The target is a DUF4252 domain-containing protein from Pedobacter, possibly a single domain of it. The site is mostly helical, with charged and hydrophobic patches around a short loop.

Target sequence: MRTSLIFALLIGMLFTDDDLKMNELRDLYERAPVSETANLKLNKFLETKQSNNALINGYKGAGTMILANHVFNPITKLSKFNKGKKLIERAIKDEPNNIELRYIRFTIQTNLPGFLGYKGNIKSDKVFLINGLSGLADTDLRDRIVDYLIKPGVCTVDELKKVSLWKNK

Starting nanobody (VHH) sequence: DVQLVESGGGLVQPGGSLRLSCVASGFVFEIYGVGWVRQAPGKGLEWVSEIDHDGEATYADSVKGRFAISRDNAKNTLYLQMNRLKPEDTAVYYCARGEGWTSTIKYAGQGTQVTVSS

The predicted pose of the binder on its target:
Amino acid sequence: MRTSLIFALLIGMLFTDDDLKMNELRDLYERAPVSETANLKLNKFLETKQSNNALINGYKGAGTMILANHVFNPITKLSKFNKGKKLIERAIKDEPNNIELRYIRFTIQTNLPGFLGYKGNIKSDKVFLINGLSGLADTDLRDRIVDYLIKPGVCTVDELKKVSLWKNK
Amino acid sequence: DVQLVESGGGLVQPGGSLRLSCVASGFVFEIYGVGWVRQAPGKGLEWVSEIDHDGEATYADSVKGRFAISRDNAKNTLYLQMNRLKPEDTAVYYCARGEGWTSTIKYAGQGTQVTVSS
Repeated sequence: MRTSLIFALLIGMLFTDDDLKMNELRDLYERAPVSETANLKLNKFLETKQSNNALINGYKGAGTMILANHVFNPITKLSKFNKGKKLIERAIKDEPNNIELRYIRFTIQTNLPGFLGYKGNIKSDKVFLINGLSGLADTDLRDRIVDYLIKPGVCTVDELKKVSLWKNK
Repeated sequence: DVQLVESGGGLVQPGGSLRLSCVASGFVFEIYGVGWVRQAPGKGLEWVSEIDHDGEATYADSVKGRFAISRDNAKNTLYLQMNRLKPEDTAVYYCARGEGWTSTIKYAGQGTQVTVSS
């Protein structure tokens, strides 16, 4: 990407009005389960994204799973769930050390009903998130991860001691 | 308040056609899968068709190829085109919206009667 400054400027000019800031995307994601307007905005944004970008695909997968909760045909629910799971797992396979992708999977798996069989990464993703806080320069993302980890029932007392070091930093 | 109002039912001969409409209000229509369920006399609810937020349609085997579901998000309206109607299609047809992982229908309208009789 050393010649990418020119390509980035051209891409930026083509897509400057279409892109959300990351904090805005994260806000929409966090609100989508309880705000229909946020849900609509999130999915409209993600539908317009062409992406070989793993993070965008992780958000697409999570968004698809949130929408699966909004259909009533059980075959369609399972199809959307499986599509979302495939997108999330592919994104993590492509970027296994991307802490935001692990955050997405963690928030999805902790909120899914157990009968869907997609809770197997909660423990390992939690350890990855806690250990990753010290090296995370993106303070917006760090604060969101901390806020999620301190929710009741998510972490043990010993885990909370580690997480609490980053609260209000 | 969530409201779903069905219309377009009636009496038709076998082989005839009807178009049902459902006007939705009180929620963000576009993010929901919406569809049709029906209840024949003396029977339980039968799922007929659903169209999701992407416009992908699914159908019960008994109506596949004869019924076409569609939606107009600008008008908050759901449609069901019913062709080659049979006596076994006689039912009250309800517009429905589901919510939750258990596939429970949470909201349905008052229904519109479709009677297929010679």

All structures and outcomes here are computed predictions, not assay results. Numbering runs sequentially along each chain rather than by an antibody scheme.

Initially, the binder's CDR1 lies against target Glu36, Leu40 and His70, its CDR2 faces target Leu67 and Lys80, and several binder residues surround target Phe72 in the loop. Each round mutates the current lead, the best binder design so far.

## Round 1: D54W

Taken on its own, D54W is predicted to favor binding. In CDR2, Asp54 forms a salt bridge with target Lys80 but sits near the like-charged target Glu47. Tryptophan instead rests against target Thr64, Leu67 and Lys80, probably relieving repulsion and burying more surface. The mutation is kept.

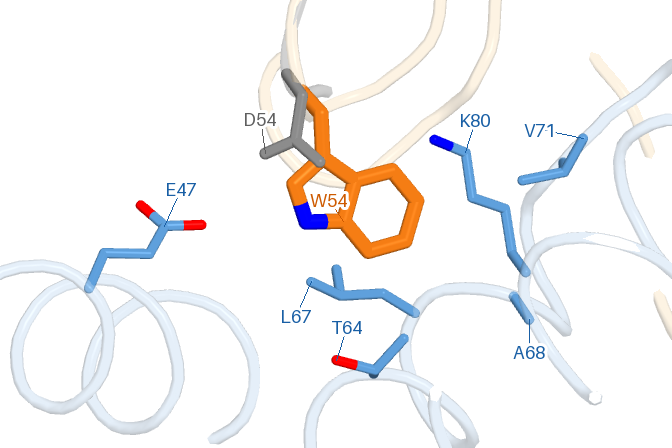
D54W among target Glu47, Thr64, Leu67 and Lys80, with the old side chain gray, the new one orange and target residues blue. Each close-up shows one of several predicted models, with close polar atoms joined by dashes; the text follows the consensus of the predictions, so the two can differ.

## Round 2: V28I+G33Q

Think of V28I+G33Q as a large downgrade to predicted binding. These CDR1 positions normally make backbone hydrogen bonds to target Glu36 and His70, respectively. The variant cannot be placed reliably, so contacts offer no explanation.

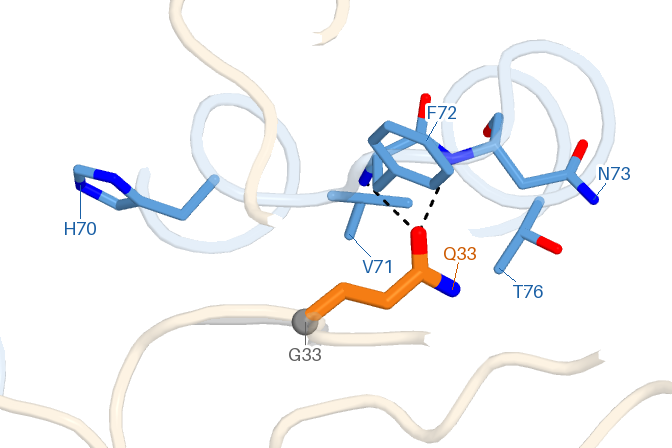
G33Q beside target His70, Val71, Phe72 and Asn73.

## Round 3: S103G

In the presence of S103G, modelled binding appears essentially unaffected. Binder Ser103 gives up a hydrogen bond to the backbone of target Phe72, suggesting that this bond is dispensable. The current lead stands.

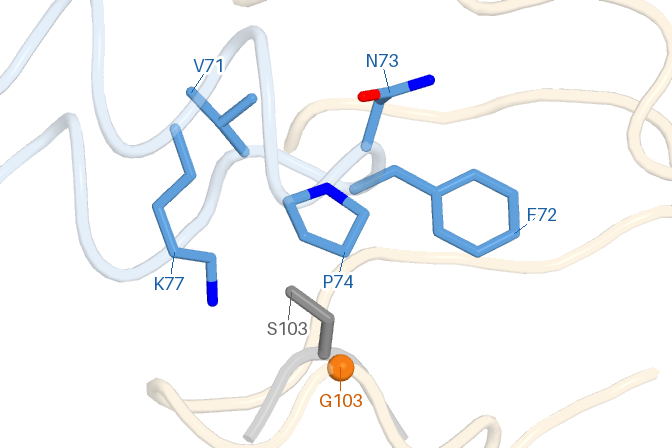
S103G near target Phe72, Asn73 and Pro74.

## Round 4: G33Q+S103G

Introduced into the binder, G33Q+S103G severely compromises predicted affinity. Binder Gln33 gains hydrogen bonds to the backbone of target Phe72 and Asn73, while binder Glu50 and position 103 lose theirs to that backbone. The exchange may be a poor one in this setting.

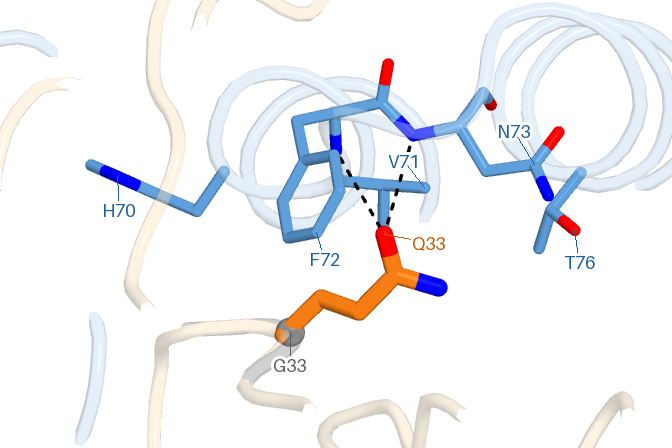
G33Q with target Val71, Phe72 and Asn73.

## Round 5: G33A+W101E

The modelled interface after G33A+W101E is much less stable. Binder Ala33 adds contact with target Val71. However, binder Trp101 covers a patch including target Phe81, Pro113 and Leu116, whereas glutamate only grazes target Asn69. Uncovering that hydrophobic surface is a plausible cost.

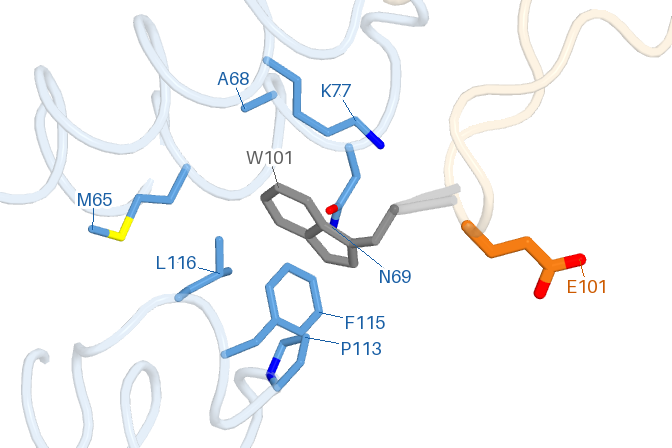
W101E near target Asn69, Pro113 and Leu116.

## Round 6: H53Y+S103G

The prediction for H53Y+S103G is that it helps binding. In CDR2, Tyr53 retains histidine's hydrogen bond to target Glu47, and its larger ring also reaches target Asn43 and Lys44. Since S103G alone is neutral, tyrosine probably supplies the gain. Both mutations join the current lead.

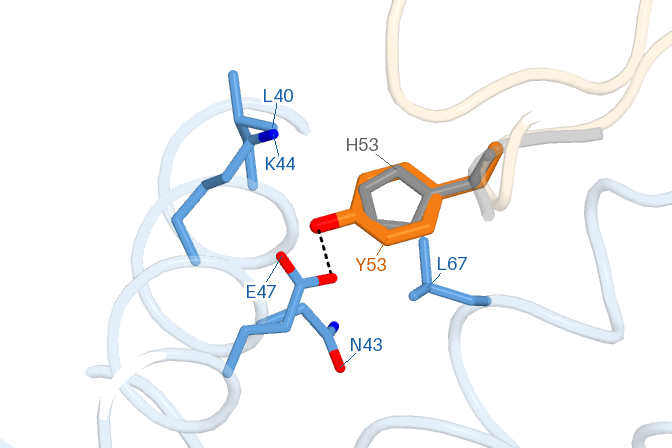
H53Y among target Asn43, Lys44, Glu47 and Leu67.

## Round 7: F27K+G100S

Taken as a pair, F27K+G100S is predicted to strongly disfavor binding. Binder Phe27 only brushes target Glu36, while the backbone of binder Gly100 hydrogen-bonds to target Asn69 and Lys77. Serine might distort that backbone, but no dependable pose emerges to show it.

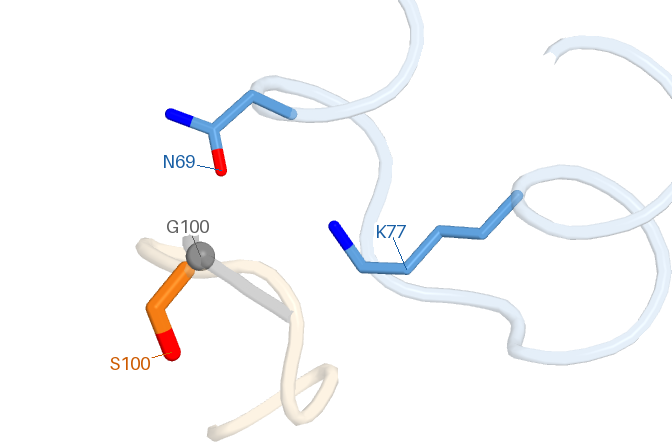
G100S beside target Asn69 and Lys77.

## Round 8: W54D+W101F

Think of W54D+W101F as a major setback for computed binding. Binder Asp54 recovers its salt bridge with target Lys80 but abandons the packing there, and binder Phe101 misses target Lys77 and Phe81. Both lose nonpolar contact, so either could be responsible.

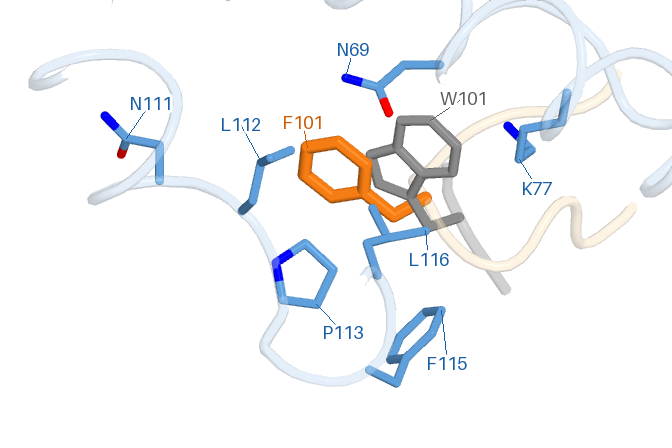
W101F among target Asn69, Leu112, Pro113 and Leu116.

## Round 9: V28Q+W101N

With V28Q+W101N present, predicted binding is greatly diminished. Polar amides replace side chains that lie against target Leu40 and the target's Phe81 patch, respectively. They probably suit these greasy surfaces poorly, though the variant's pose is uncertain.

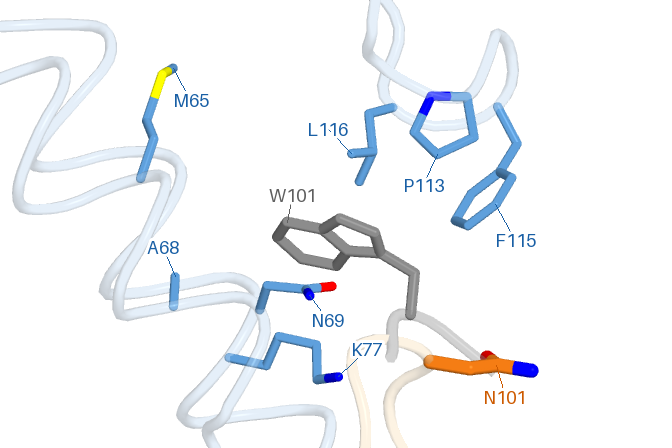
W101N, laid onto the earlier design's pose, near target Asn69, Pro113 and Leu116.

## Round 10: Y53N+W101F

Introducing Y53N+W101F gives a far lower expected affinity. Binder Asn53 holds on to target Leu67 but loses target Glu47, and binder Phe101 retains only target Pro113. The smaller side chains apparently leave both patches underfilled.

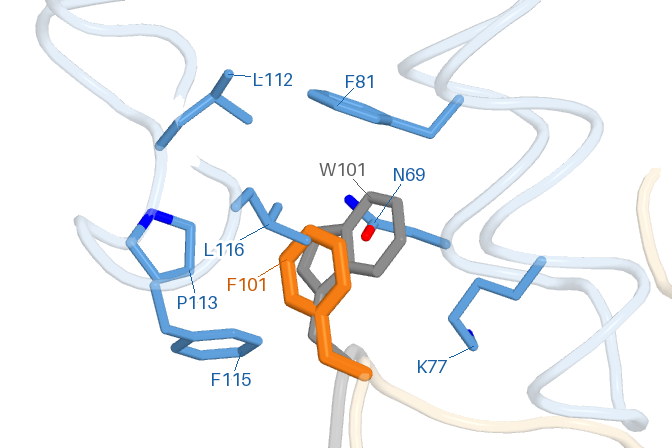
W101F with target Phe81, Pro113 and Leu116.

## Round 11: G98N+E99H

The interface after G98N+E99H is predicted to be far less stable. Both original residues merely skim the target. Binder Asn98 now leans on target Phe72, while binder His99 finds no lasting partner. These contacts do not account for the drop.

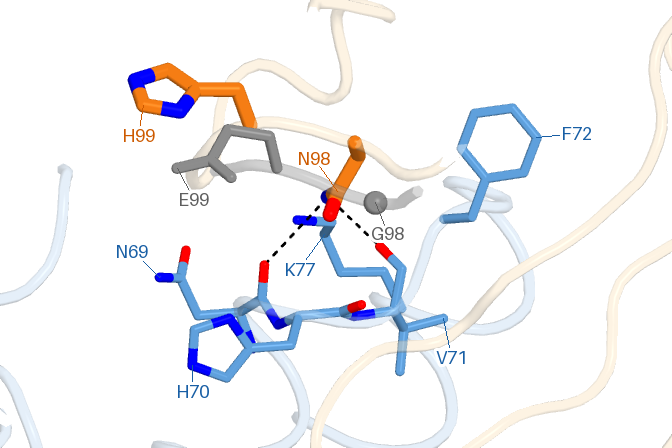
G98N+E99H near target Asn69, Phe72 and Lys77.

## Round 12: G33Q+A57T

For G33Q+A57T, the computed verdict is that it helps binding. Binder Gln33 keeps the backbone bond to target His70, nestles against target Val71 and Phe72, and hydrogen-bonds to the loop backbone. Binder Trp101 gains target Pro74 and Leu78, while CDR2 position 57 has no persistent contact before or after. Both mutations are carried forward.

This design differs from the round 4 variant only by Tyr53 and Thr57, so glutamine's value may depend on its surroundings. Neither new mutation can be credited alone.

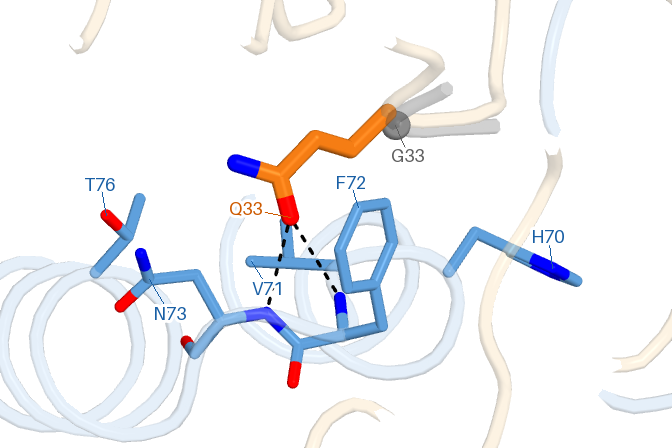
G33Q against target His70, Val71, Phe72 and Asn73.

## Round 13: F27S+G98Y

Taken together, F27S+G98Y is expected to weaken binding sharply. Binder Phe27 and Gly98 make only glancing contact with target Glu36 and Phe72, respectively. The mutations might disturb the binder's own shape, but without a trustworthy pose the cause stays open.

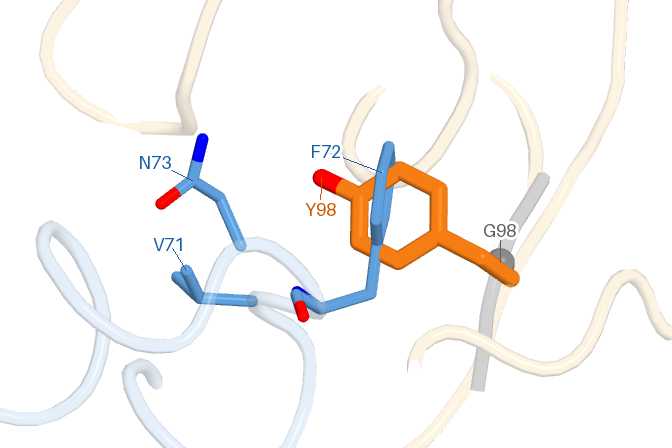
G98Y, laid onto the earlier design's pose, beside target Val71, Phe72 and Asn73.

## Round 14: Q33G+W54D

Think of Q33G+W54D, two reversions, as a steep downgrade in modelled binding. Glycine loses the side-chain grip on the target loop, and aspartate trades packing for a salt bridge with target Lys80. The pose shifts, and binder Tyr53 parts from target Glu47, suggesting that these contacts support one another.

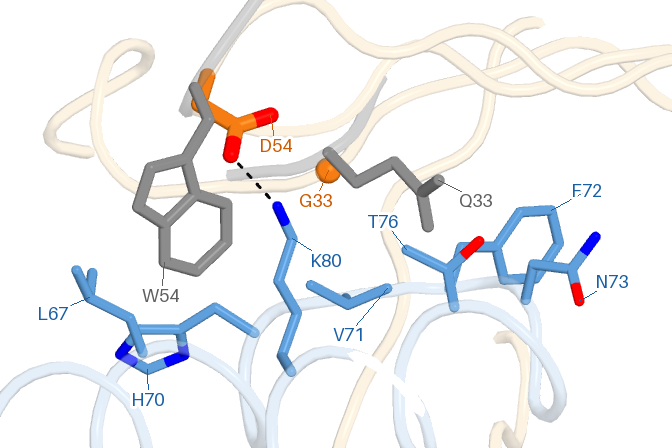
Q33G+W54D with target Leu67, His70, Phe72 and Lys80.

## Round 15: W101V

In the presence of W101V, predicted binding is diminished. Binder Trp101 spans target Pro74, Lys77, Leu78, Phe81, Phe115 and Leu116, whereas valine scarcely reaches target Phe72 and Pro74. This single mutation suggests that the patch needs size as well as hydrophobicity.

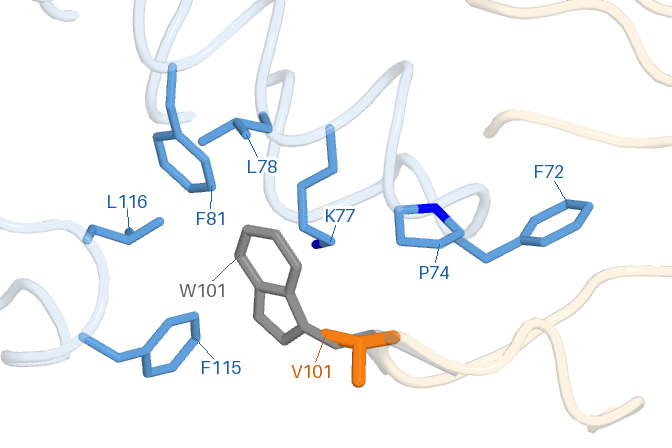
W101V near target Pro74, Leu78, Phe81 and Phe115.

## Round 16: Q33S+W101F

Placed in the current lead, Q33S+W101F gives a much poorer computed affinity. Binder Ser33 still hydrogen-bonds to the target loop but no longer packs against target Phe72, and binder Phe101 loses target Pro74, Leu78 and Phe81. Shorter reach at either position may be the cause.

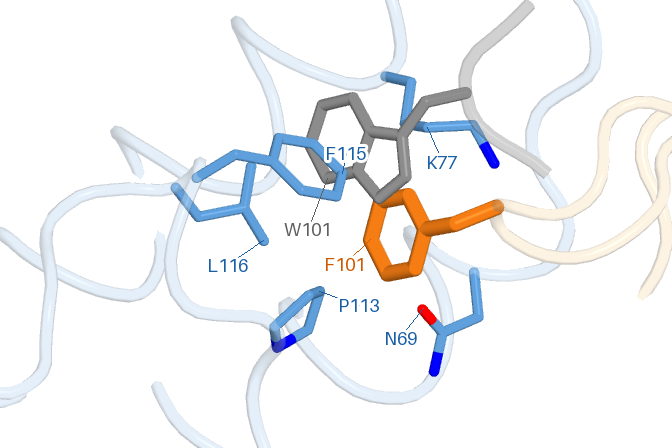
W101F, with the old binder laid onto the new pose, near target Lys77, Phe115 and Leu116.

## Round 17: E30Q+G98Y

After E30Q+G98Y, the modelled interface is much less stable. Neutralizing CDR1 Glu30 removes its salt bridge with target Lys44. Binder Tyr98 presses on target Phe72, while binder Trp47 loses that contact and binder Trp101 loses target Leu78 and Phe81. Lost charge pairing and crowding may both contribute.

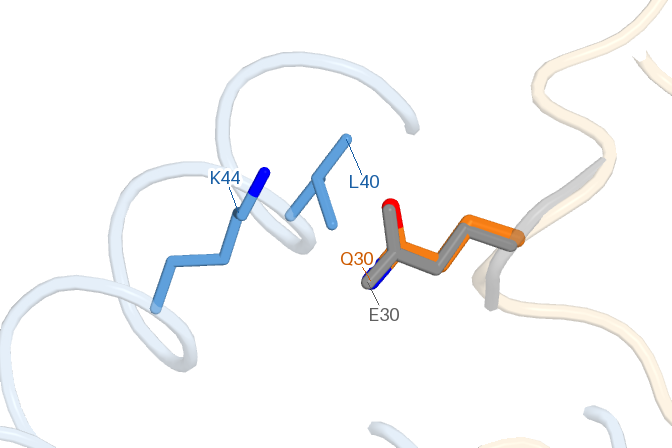
E30Q beside target Leu40 and Lys44.

## What the target wants

The best design is that of round 12. It carries G33Q+H53Y+D54W+A57T+S103G and is predicted to bind far better than the starting nanobody, with a confidently modelled interface.

Final sequence: DVQLVESGGGLVQPGGSLRLSCVASGFVFEIYQVGWVRQAPGKGLEWVSEIDYWGETTYADSVKGRFAISRDNAKNTLYLQMNRLKPEDTAVYYCARGEGWTGTIKYAGQGTQVTVSS

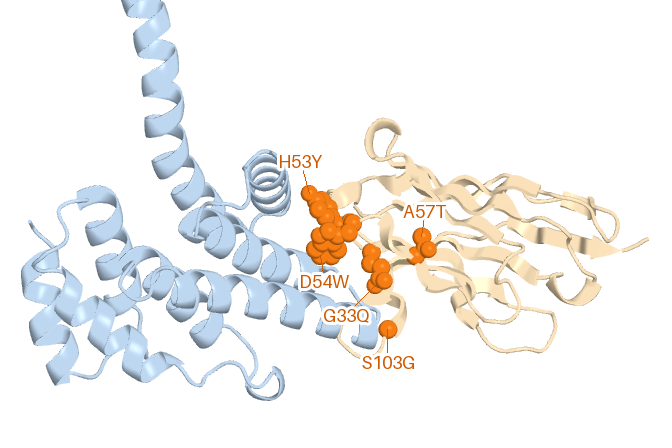
The final complex, with the target pale blue, the binder pale orange and side chains that differ from the start as orange spheres.

The predictions favor large aromatics at three binder positions. Trp101 covers the hydrophobic patch around target Phe81, Trp54 lies across target Thr64, Leu67 and Lys80, and Tyr53 combines packing with a hydrogen bond to target Glu47.

Around them, binder Val28, Ile31 and Tyr32 provide nonpolar contact near target Glu36, while the acidic binder residues Glu30 and Glu56 pair with target Lys44 and Lys80. Binder Trp47, Glu50 and Gln33 hold the target loop, although the glutamine is favored only in the design that also has Tyr53 and Thr57.

The predictions argue most directly against shrinking binder Trp101. On the weaker evidence of paired mutations, they also discourage aspartate at binder position 54, a small residue at 53, and replacing binder Phe27, Val28, Gly98 or Gly100.